# A nanobody against a Lachnospiraceae nucleotidyltransferase domain protein

The target is a nucleotidyltransferase domain protein from Lachnospiraceae.

Target sequence: MQTFANTGIKTEVIDEIISFAKKHDIHCVILFGSRARGDFKRTSDIDIAASGGDFDRFALDVDEETSTLLEFDIVDLDRDMQDALRESIRREGKILFEKV

Starting nanobody, numbered sequentially rather than by an antibody scheme: DVQLVESGGGLVQPGGSLRLSCAASGFTLSTFKTGWFRQAPGKEREFIGAITPYTGKPYYEVSEKGRFTISRDNSKNTLYLQMNSLRPEDTAVYYCAAWRRRRYRKREEYWGQGTLVTVSS

Predicted starting complex, target first:
Amino acid sequence: MQTFANTGIKTEVIDEIISFAKKHDIHCVILFGSRARGDFKRTSDIDIAASGGDFDRFALDVDEETSTLLEFDIVDLDRDMQDALRESIRREGKILFEKV
Amino acid sequence: DVQLVESGGGLVQPGGSLRLSCAASGFTLSTFKTGWFRQAPGKEREFIGAITPYTGKPYYEVSEKGRFTISRDNSKNTLYLQMNSLRPEDTAVYYCAAWRRRRYRKREEYWGQGTLVTVSS
Repeated sequence: MQTFANTGIKTEVIDEIISFAKKHDIHCVILFGSRARGDFKRTSDIDIAASGGDFDRFALDVDEETSTLLEFDIVDLDRDMQDALRESIRREGKILFEKV
Repeated sequence: DVQLVESGGGLVQPGGSLRLSCAASGFTLSTFKTGWFRQAPGKEREFIGAITPYTGKPYYEVSEKGRFTISRDNSKNTLYLQMNSLRPEDTAVYYCAAWRRRRYRKREEYWGQGTLVTVSS
């Protein structure tokens, strides 16, 4: 399992996100925002983007069933988004999960 | 008519134990993250631990692991906090909370009014 020590996210939570991605046939999950950059505060949201699969069910599980007090901001890479947001994800994103 | 009601607080000697209860009405606890917070005089509110909605998986702030146990009884719509080996530093008002953020809906967040736990020799 790949570690993400500089994100401030517990390994258990990252593992839960990956498990939900597999459960819902998600193709790719990318961490972005302050936790990907490393300039997060303790209370910063966990920003993730996902592509493929059943995005809505994946997002529901991540929001409701992860073992964290932190909030998530979950975006669908397969839907329209602001160009600046898409570029930010491309520039600073860290891949948490990618289906082979 | 949504309500969380804590009970079980009181005065206890160091080394003692208490079980706090949090009865919910007007909503189903098992569809929310639910947990316990506390606030000592002059300090910020701190997270103790919580339970995930459907699977009921407890998780704790690292410093509280081992002495405190969170559980939920879905048939009674009640959350519990078992506190063991209490110390004067555990003196605080203890709050029960329930929260969830569903996609495309406002965040829902409910708090009890708190119950005082005093640990004094």

All structures here are computed models, and the effects on binding are predicted from them, not measured.

## CDR1 and the neighbouring loops

The first variant puts arginine in place of the binder's Lys33 and lysine in place of its Arg102. Lys33 rests against target Glu64 and hydrogen-bonds to the backbone of target Thr66 and Thr68, while Arg102 forms a salt bridge with the same glutamate. The variant is predicted to bind about as tightly as the starting design, which remains the reference, the best design so far. Arg33 bonds to the target backbone at Asp63, Glu64 and Thr66, and Lys102 turns to target Asp45 and the Phe72 backbone. With both charges preserved, the new contacts probably offset the lost ones.

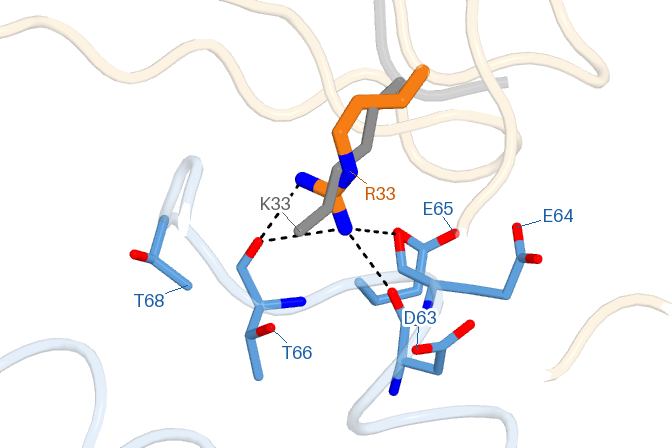
Arginine (orange) in place of binder Lys33 (gray), with target Asp63 to Thr66 and Thr68 (blue). Only one of the repeated predictions is pictured each time, with dashes for its possible hydrogen bonds; the text goes by what most predictions agree on, which may be fewer bonds.

Next come asparagine in place of binder Thr34, which has no steady target contact, and glycine in place of Tyr104, which only grazes target Asp56. Modelling suggests that affinity is retained, and neither mutation is kept. Neither new residue engages the target, so both positions seem peripheral.

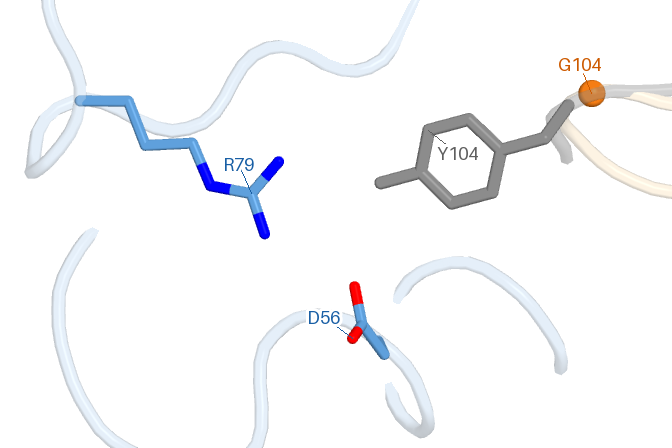
Glycine in place of binder Tyr104, with target Asp56 and Arg79.

Aspartate in place of Thr31 and threonine in place of Pro58 alter binder residues with no lasting target contact. The binder is predicted to grip better and becomes the reference. The new residues also stay clear of the target, but binder Thr52 gains a hydrogen bond to target Glu65, and binder Tyr54 meets and hydrogen-bonds to target Glu64. The benefit may be indirect, through the seating of CDR2, and cannot be assigned to either mutation.

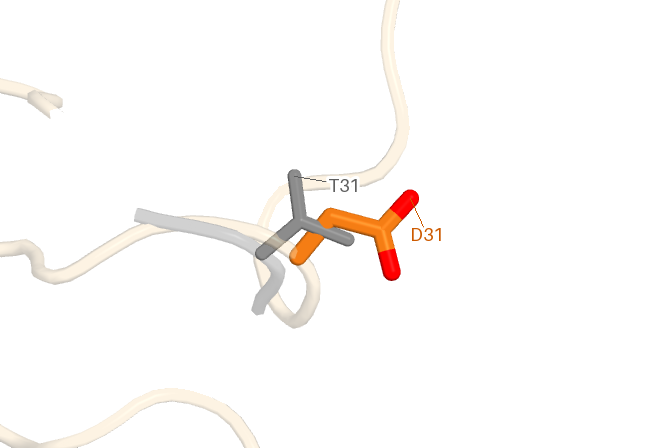
Aspartate in place of binder Thr31, with no target residue near enough to draw.

## CDR2 and the target's Glu64 to Thr68 segment

The binder now takes lysine in place of Pro53, leucine in place of Tyr59 and asparagine in place of Arg101. On the target, the proline lies against Glu64 and Glu65, the tyrosine covers Ser67 and Thr68 and bonds to the latter's backbone, and the arginine pairs with Glu71. Interaction is predicted to be strongly disfavoured, so the reference stands. The variant cannot be placed reliably on the target, leaving its contacts unknown, though leucine lacks tyrosine's hydrogen-bonding hydroxyl.

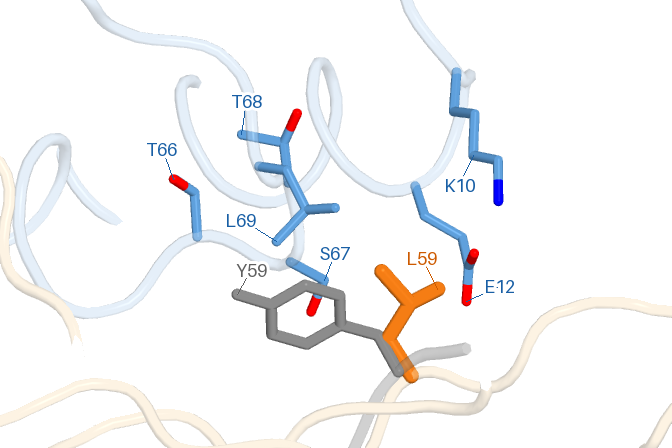
Leucine in place of binder Tyr59, with target Lys10, Glu12 and Thr66 to Leu69.

Another variant has asparagine in place of Thr52, arginine in place of Tyr54 and threonine in place of Tyr59. The original residues hydrogen-bond along target Glu64, Glu65 and Thr68. Predicted affinity falls far below that of the reference, and the mutations are dropped. No dependable binding mode emerges, so the loss cannot be traced to one position.

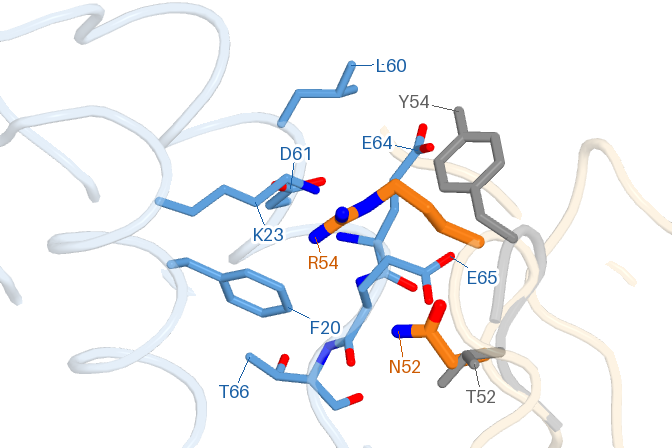
Arginine in place of binder Tyr54 and asparagine in place of Thr52, laid onto the reference pose near target Asp61, Glu64 and Glu65.

Arginine in place of Thr52 and glutamate in place of Pro53 change adjacent binder residues that both touch target Glu65. This variant is predicted to bind far less tightly and is set aside. Its position is uncertain, but arginine may crowd a site that fits threonine, and glutamate may be repelled by the acidic surface.

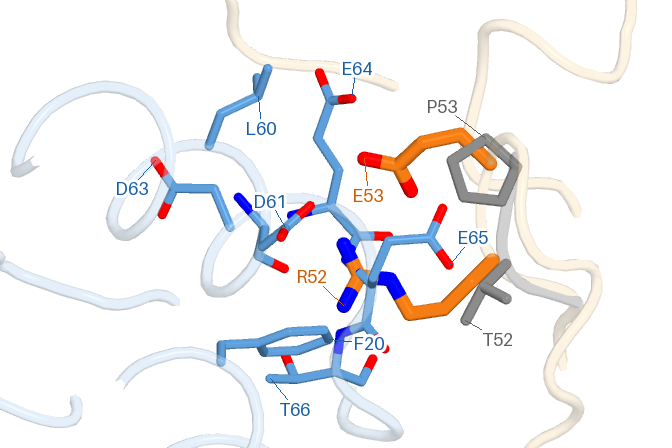
Arginine in place of binder Thr52 and glutamate in place of Pro53, laid onto the reference pose near target Glu64 and Glu65.

Histidine in place of both Pro53 and Arg101, with valine in place of Tyr59, revisits the binder's contacts with target Glu64, Glu65, Ser67, Thr68 and Glu71. Modelling suggests a large loss of affinity, and the reference is unchanged. No reliable complex shows why, although histidine, mostly uncharged at neutral pH, would probably replace arginine poorly in a salt bridge.

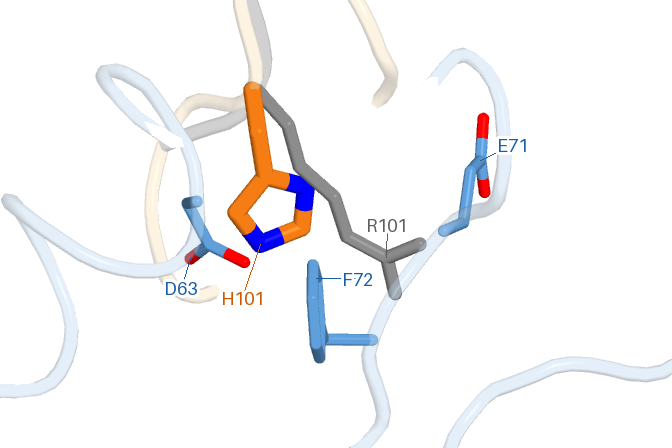
Histidine in place of binder Arg101, laid onto the reference pose near target Asp63, Glu71 and Phe72.

## The CDR3 arginines and the target's strand

The next binder carries arginine in place of Pro53 and valine in place of Arg103. The proline meets target Glu64 and Glu65, while Arg103 touches target Ala59 and bonds to the backbone of target Ile74. Its predicted grip is far worse, and it is discarded. The bound geometry is unresolved, but losing either proline's rigidity or arginine's hydrogen bond could contribute.

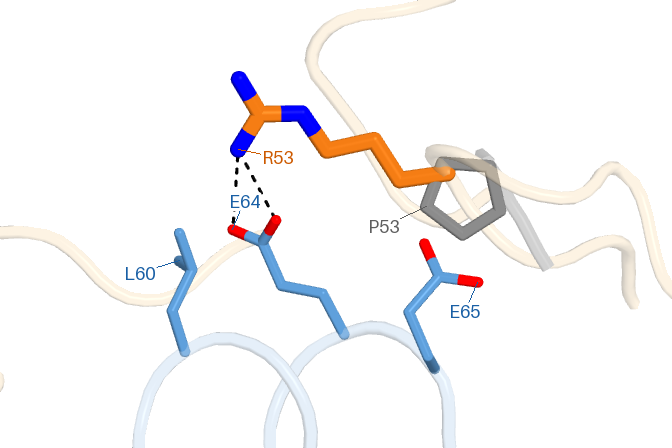
Arginine in place of binder Pro53, with target Leu60, Glu64 and Glu65.

Histidine in place of Pro53 returns, with tyrosine in place of Thr55 and aspartate in place of Arg101. The proline and threonine contact target Glu65, and the arginine pairs with target Glu71. Binding is expected to be heavily disfavoured, and nothing is kept. The model settles on no clear arrangement, though aspartate would plausibly turn attraction to that glutamate into repulsion.

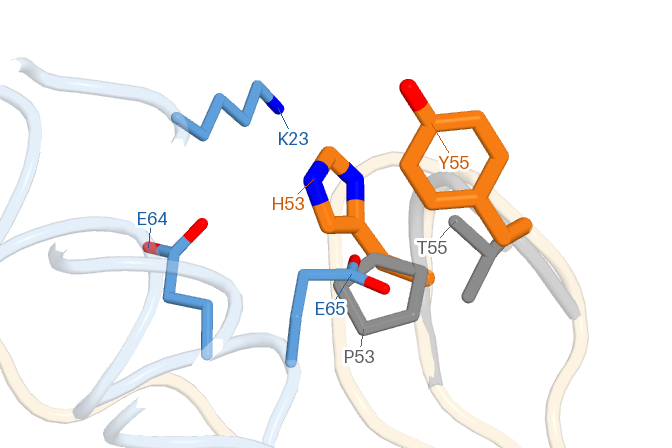
Tyrosine in place of binder Thr55 and histidine in place of Pro53, laid onto the reference pose near target Lys23, Glu64 and Glu65.

Serine in place of Lys33 and glutamine in place of Arg101 change the binder's links to the target's Thr66 and Thr68 backbone and to its Glu71. Computed affinity is greatly diminished, and the reference holds. No trustworthy structure results, but removing positive charge opposite an acidic surface is a likely cost.

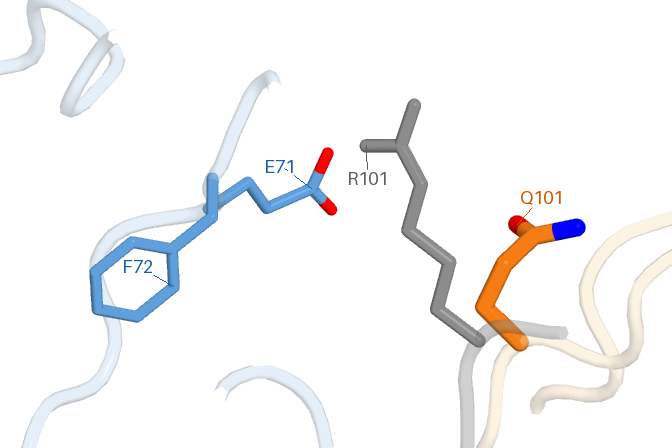
Glutamine in place of binder Arg101, laid onto the reference pose near target Glu71 and Phe72.

A further variant has isoleucine in place of Thr55, serine in place of Tyr59 and glutamine in place of Arg103. The originals hydrogen-bond to target Glu65, Thr68 and Ile74, respectively. It is predicted to bind much less tightly and goes no further. Its contacts cannot be read with confidence, though serine and glutamine may be too short to reach the target backbone.

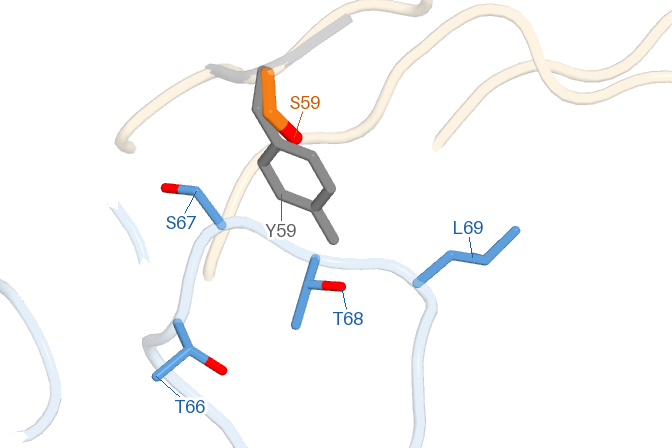
Serine in place of binder Tyr59, laid onto the reference pose near target Thr66 to Leu69.

## The CDR2 tip and the target's acidic helix

The binder next receives tyrosine in place of Phe32, arginine in place of Tyr54 and alanine in place of Gly56. Only Tyr54 steadily touches the target, at Glu64 and Glu65. Modelling suggests a gain in affinity, and all three mutations enter the reference. Arg54 forms salt bridges with target Asp61, Glu64 and Glu65, while the other two make no steady contact. Charge complementarity is the likeliest explanation, though it is not isolated. The earlier loss with Arg54 thus probably arose from the accompanying mutations at binder positions 52 and 59.

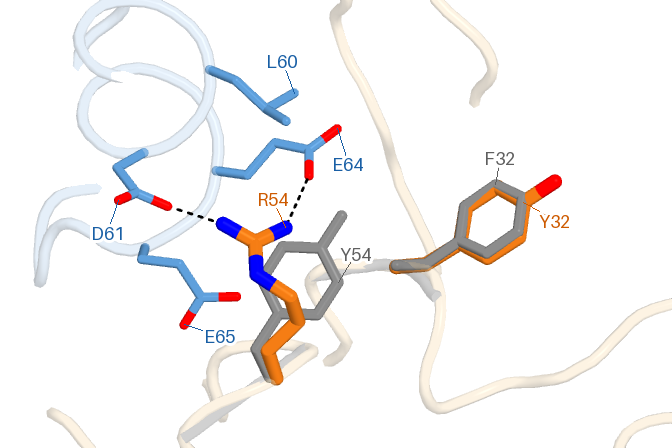
Arginine in place of binder Tyr54 and tyrosine in place of Phe32, with target Leu60, Asp61, Glu64 and Glu65.

Tyrosine in place of binder Thr52 and tryptophan in place of Arg102 replace partners of target Glu65 and Glu64, respectively. The binder is expected to grip far worse, and neither is adopted. It has no well-defined placement, but crowding by the rings or loss of the arginine's salt bridge may be responsible.

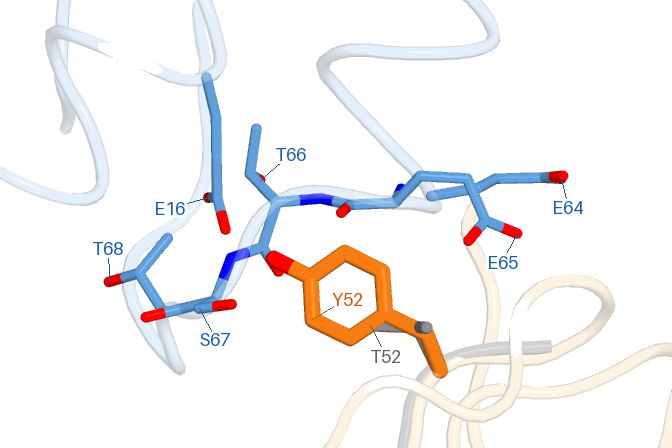
Tyrosine in place of binder Thr52, laid onto the reference pose near target Glu16 and Glu64 to Thr68.

Phenylalanine in place of binder Thr55 comes with proline in place of Lys106. The threonine hydrogen-bonds to target Glu65, and the lysine has no steady target partner. Interaction is predicted to be favoured, and this variant becomes the reference. Phe55 gives up the side-chain hydrogen bond, keeps the backbone one, and lays its ring against target Phe20, Asp61 and Glu65. The added packing probably outweighs the lost bond, although Pro106 could help without touching the target.

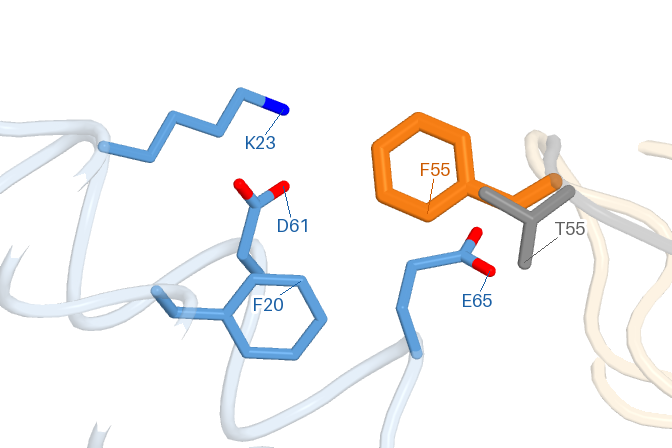
Phenylalanine in place of binder Thr55, with target Phe20, Lys23, Asp61 and Glu65.

Aspartate in place of Thr52 and serine in place of Arg103 alter binder residues that hydrogen-bond to target Glu65 and the target's Ile74 backbone. Predicted affinity drops steeply, and the reference stays. No convincing complex forms in the model, perhaps because aspartate faces a like charge and serine lacks arginine's reach.

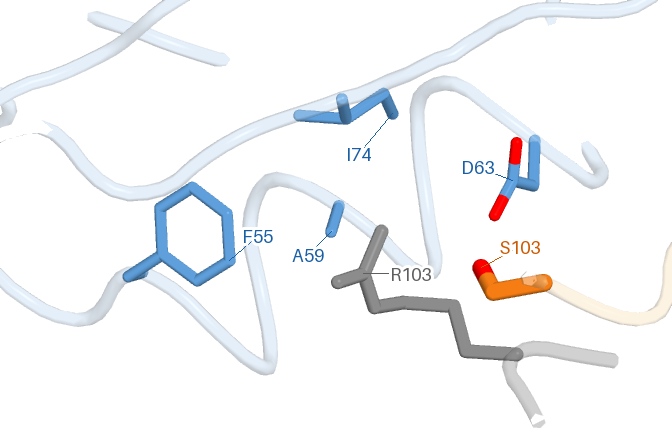
Serine in place of binder Arg103, laid onto the reference pose near target Phe55, Ala59, Asp63 and Ile74.

## Around the target's Glu65 to Leu69 loop

Arginine in place of binder Lys33 reappears, now with threonine in place of Phe55. The lysine holds the target loop's backbone, and the ring touches target Phe20, Asp61 and Glu65. The variant is predicted to bind less tightly and is not kept. Arg33 still bonds to the loop and Thr55 regains its hydrogen bond, but the ring's packing is gone, and binder Phe37 loses touch with target Leu69. Since Arg33 was tolerated in the first variant, the missing phenylalanine is the likelier cause.

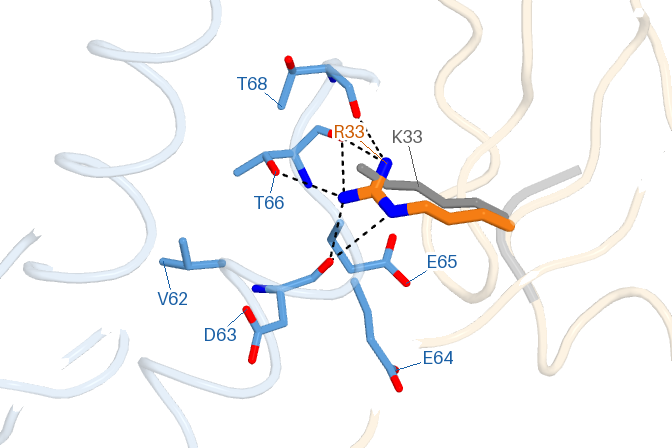
Arginine in place of binder Lys33, with target Val62 to Thr66 and Thr68.

Asparagine in place of binder Arg54 is paired with methionine in place of Trp99. The arginine bridges target Asp61, Glu64 and Glu65, and the tryptophan leans on target Leu69. Modelling suggests that much affinity is lost, so both are dropped. Met99 still touches the leucine, whereas Asn54 only hydrogen-bonds to target Glu65. Binder Phe55 also parts from target Asp61, and binder Arg101 from target Phe72. The lost salt bridges probably dominate, though the smaller methionine may add to the cost.

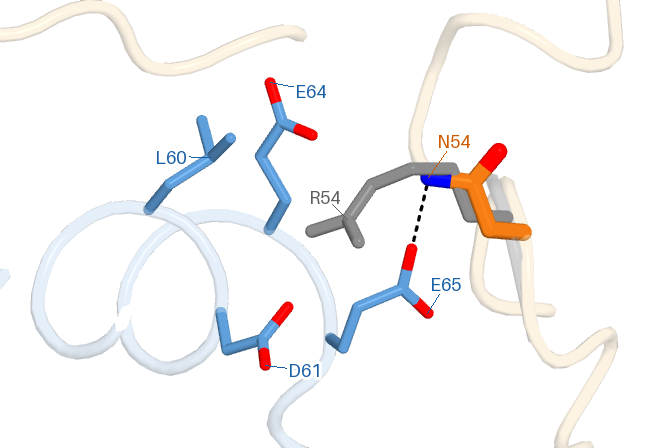
Asparagine in place of binder Arg54, with target Leu60, Asp61, Glu64 and Glu65.

Arginine in place of both Pro53 and Tyr59, with serine in place of Arg101, changes the binder's contacts with target Glu64, Glu65, Ser67, Thr68, Glu71 and Phe72. The predicted grip is far weaker, and the reference is retained. The variant finds no assured position on the target, which suggests that added positive charge cannot make up for lost fit.

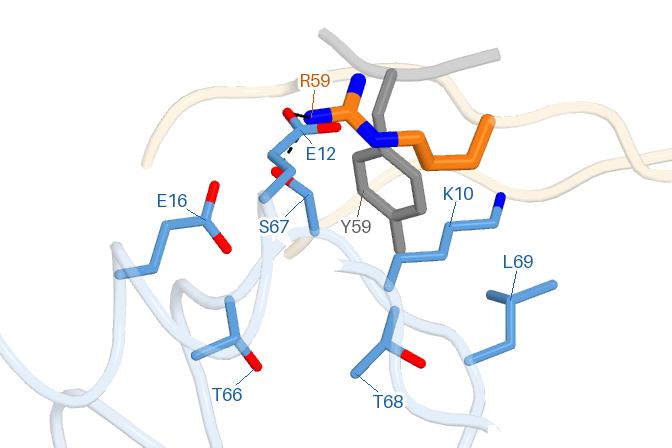
Arginine in place of binder Tyr59, with target Glu12, Glu16 and Thr66 to Leu69.

## The whole interface

The best design carries Asp31, Tyr32, Arg54, Phe55, Ala56, Thr58 and Pro106. Its interface is modelled with confidence, and it is predicted to bind far better than the starting nanobody.

Final sequence: DVQLVESGGGLVQPGGSLRLSCAASGFTLSDYKTGWFRQAPGKEREFIGAITPRFAKTYYEVSEKGRFTISRDNSKNTLYLQMNSLRPEDTAVYYCAAWRRRRYRPREEYWGQGTLVTVSS

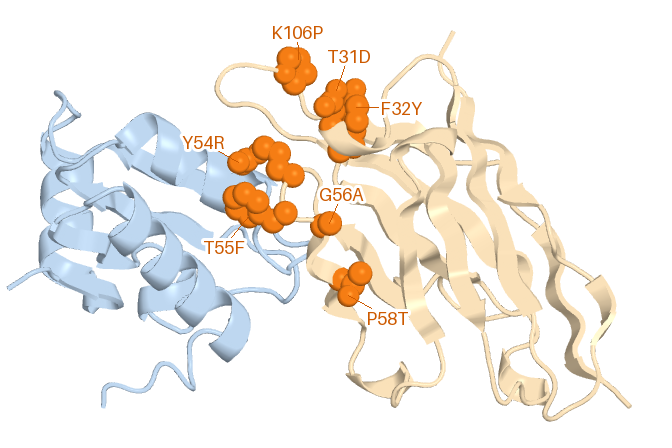
The final complex, with the target pale blue, the binder pale orange and side chains that differ from the start as orange spheres.

The predictions favour a binder that meets this target's carboxylates with well-placed positive charges. Arginine at binder position 54 faces target Asp61, Glu64 and Glu65, supported by binder Arg102. Binder Lys57 pairs with target Glu12 and Glu16, and binder Arg101 and Arg107 with target Glu71. The favoured packing comes from aromatic rings, with binder Phe55 against target Phe20, and binder Phe37, Phe47 and Trp99 around target Leu69. Long hydrogen-bond donors, the binder's Lys33, Tyr59 and Arg103, hold the target backbone, while its compact Thr52 and Pro53 fit against target Glu65.

The predictions argue against bulky or charged residues at binder positions 52 and 53, against replacing Tyr59, and against removing positive charge at 33, 54 or 101 to 103. These changes were all made alongside others, so each warning is an inference from combinations.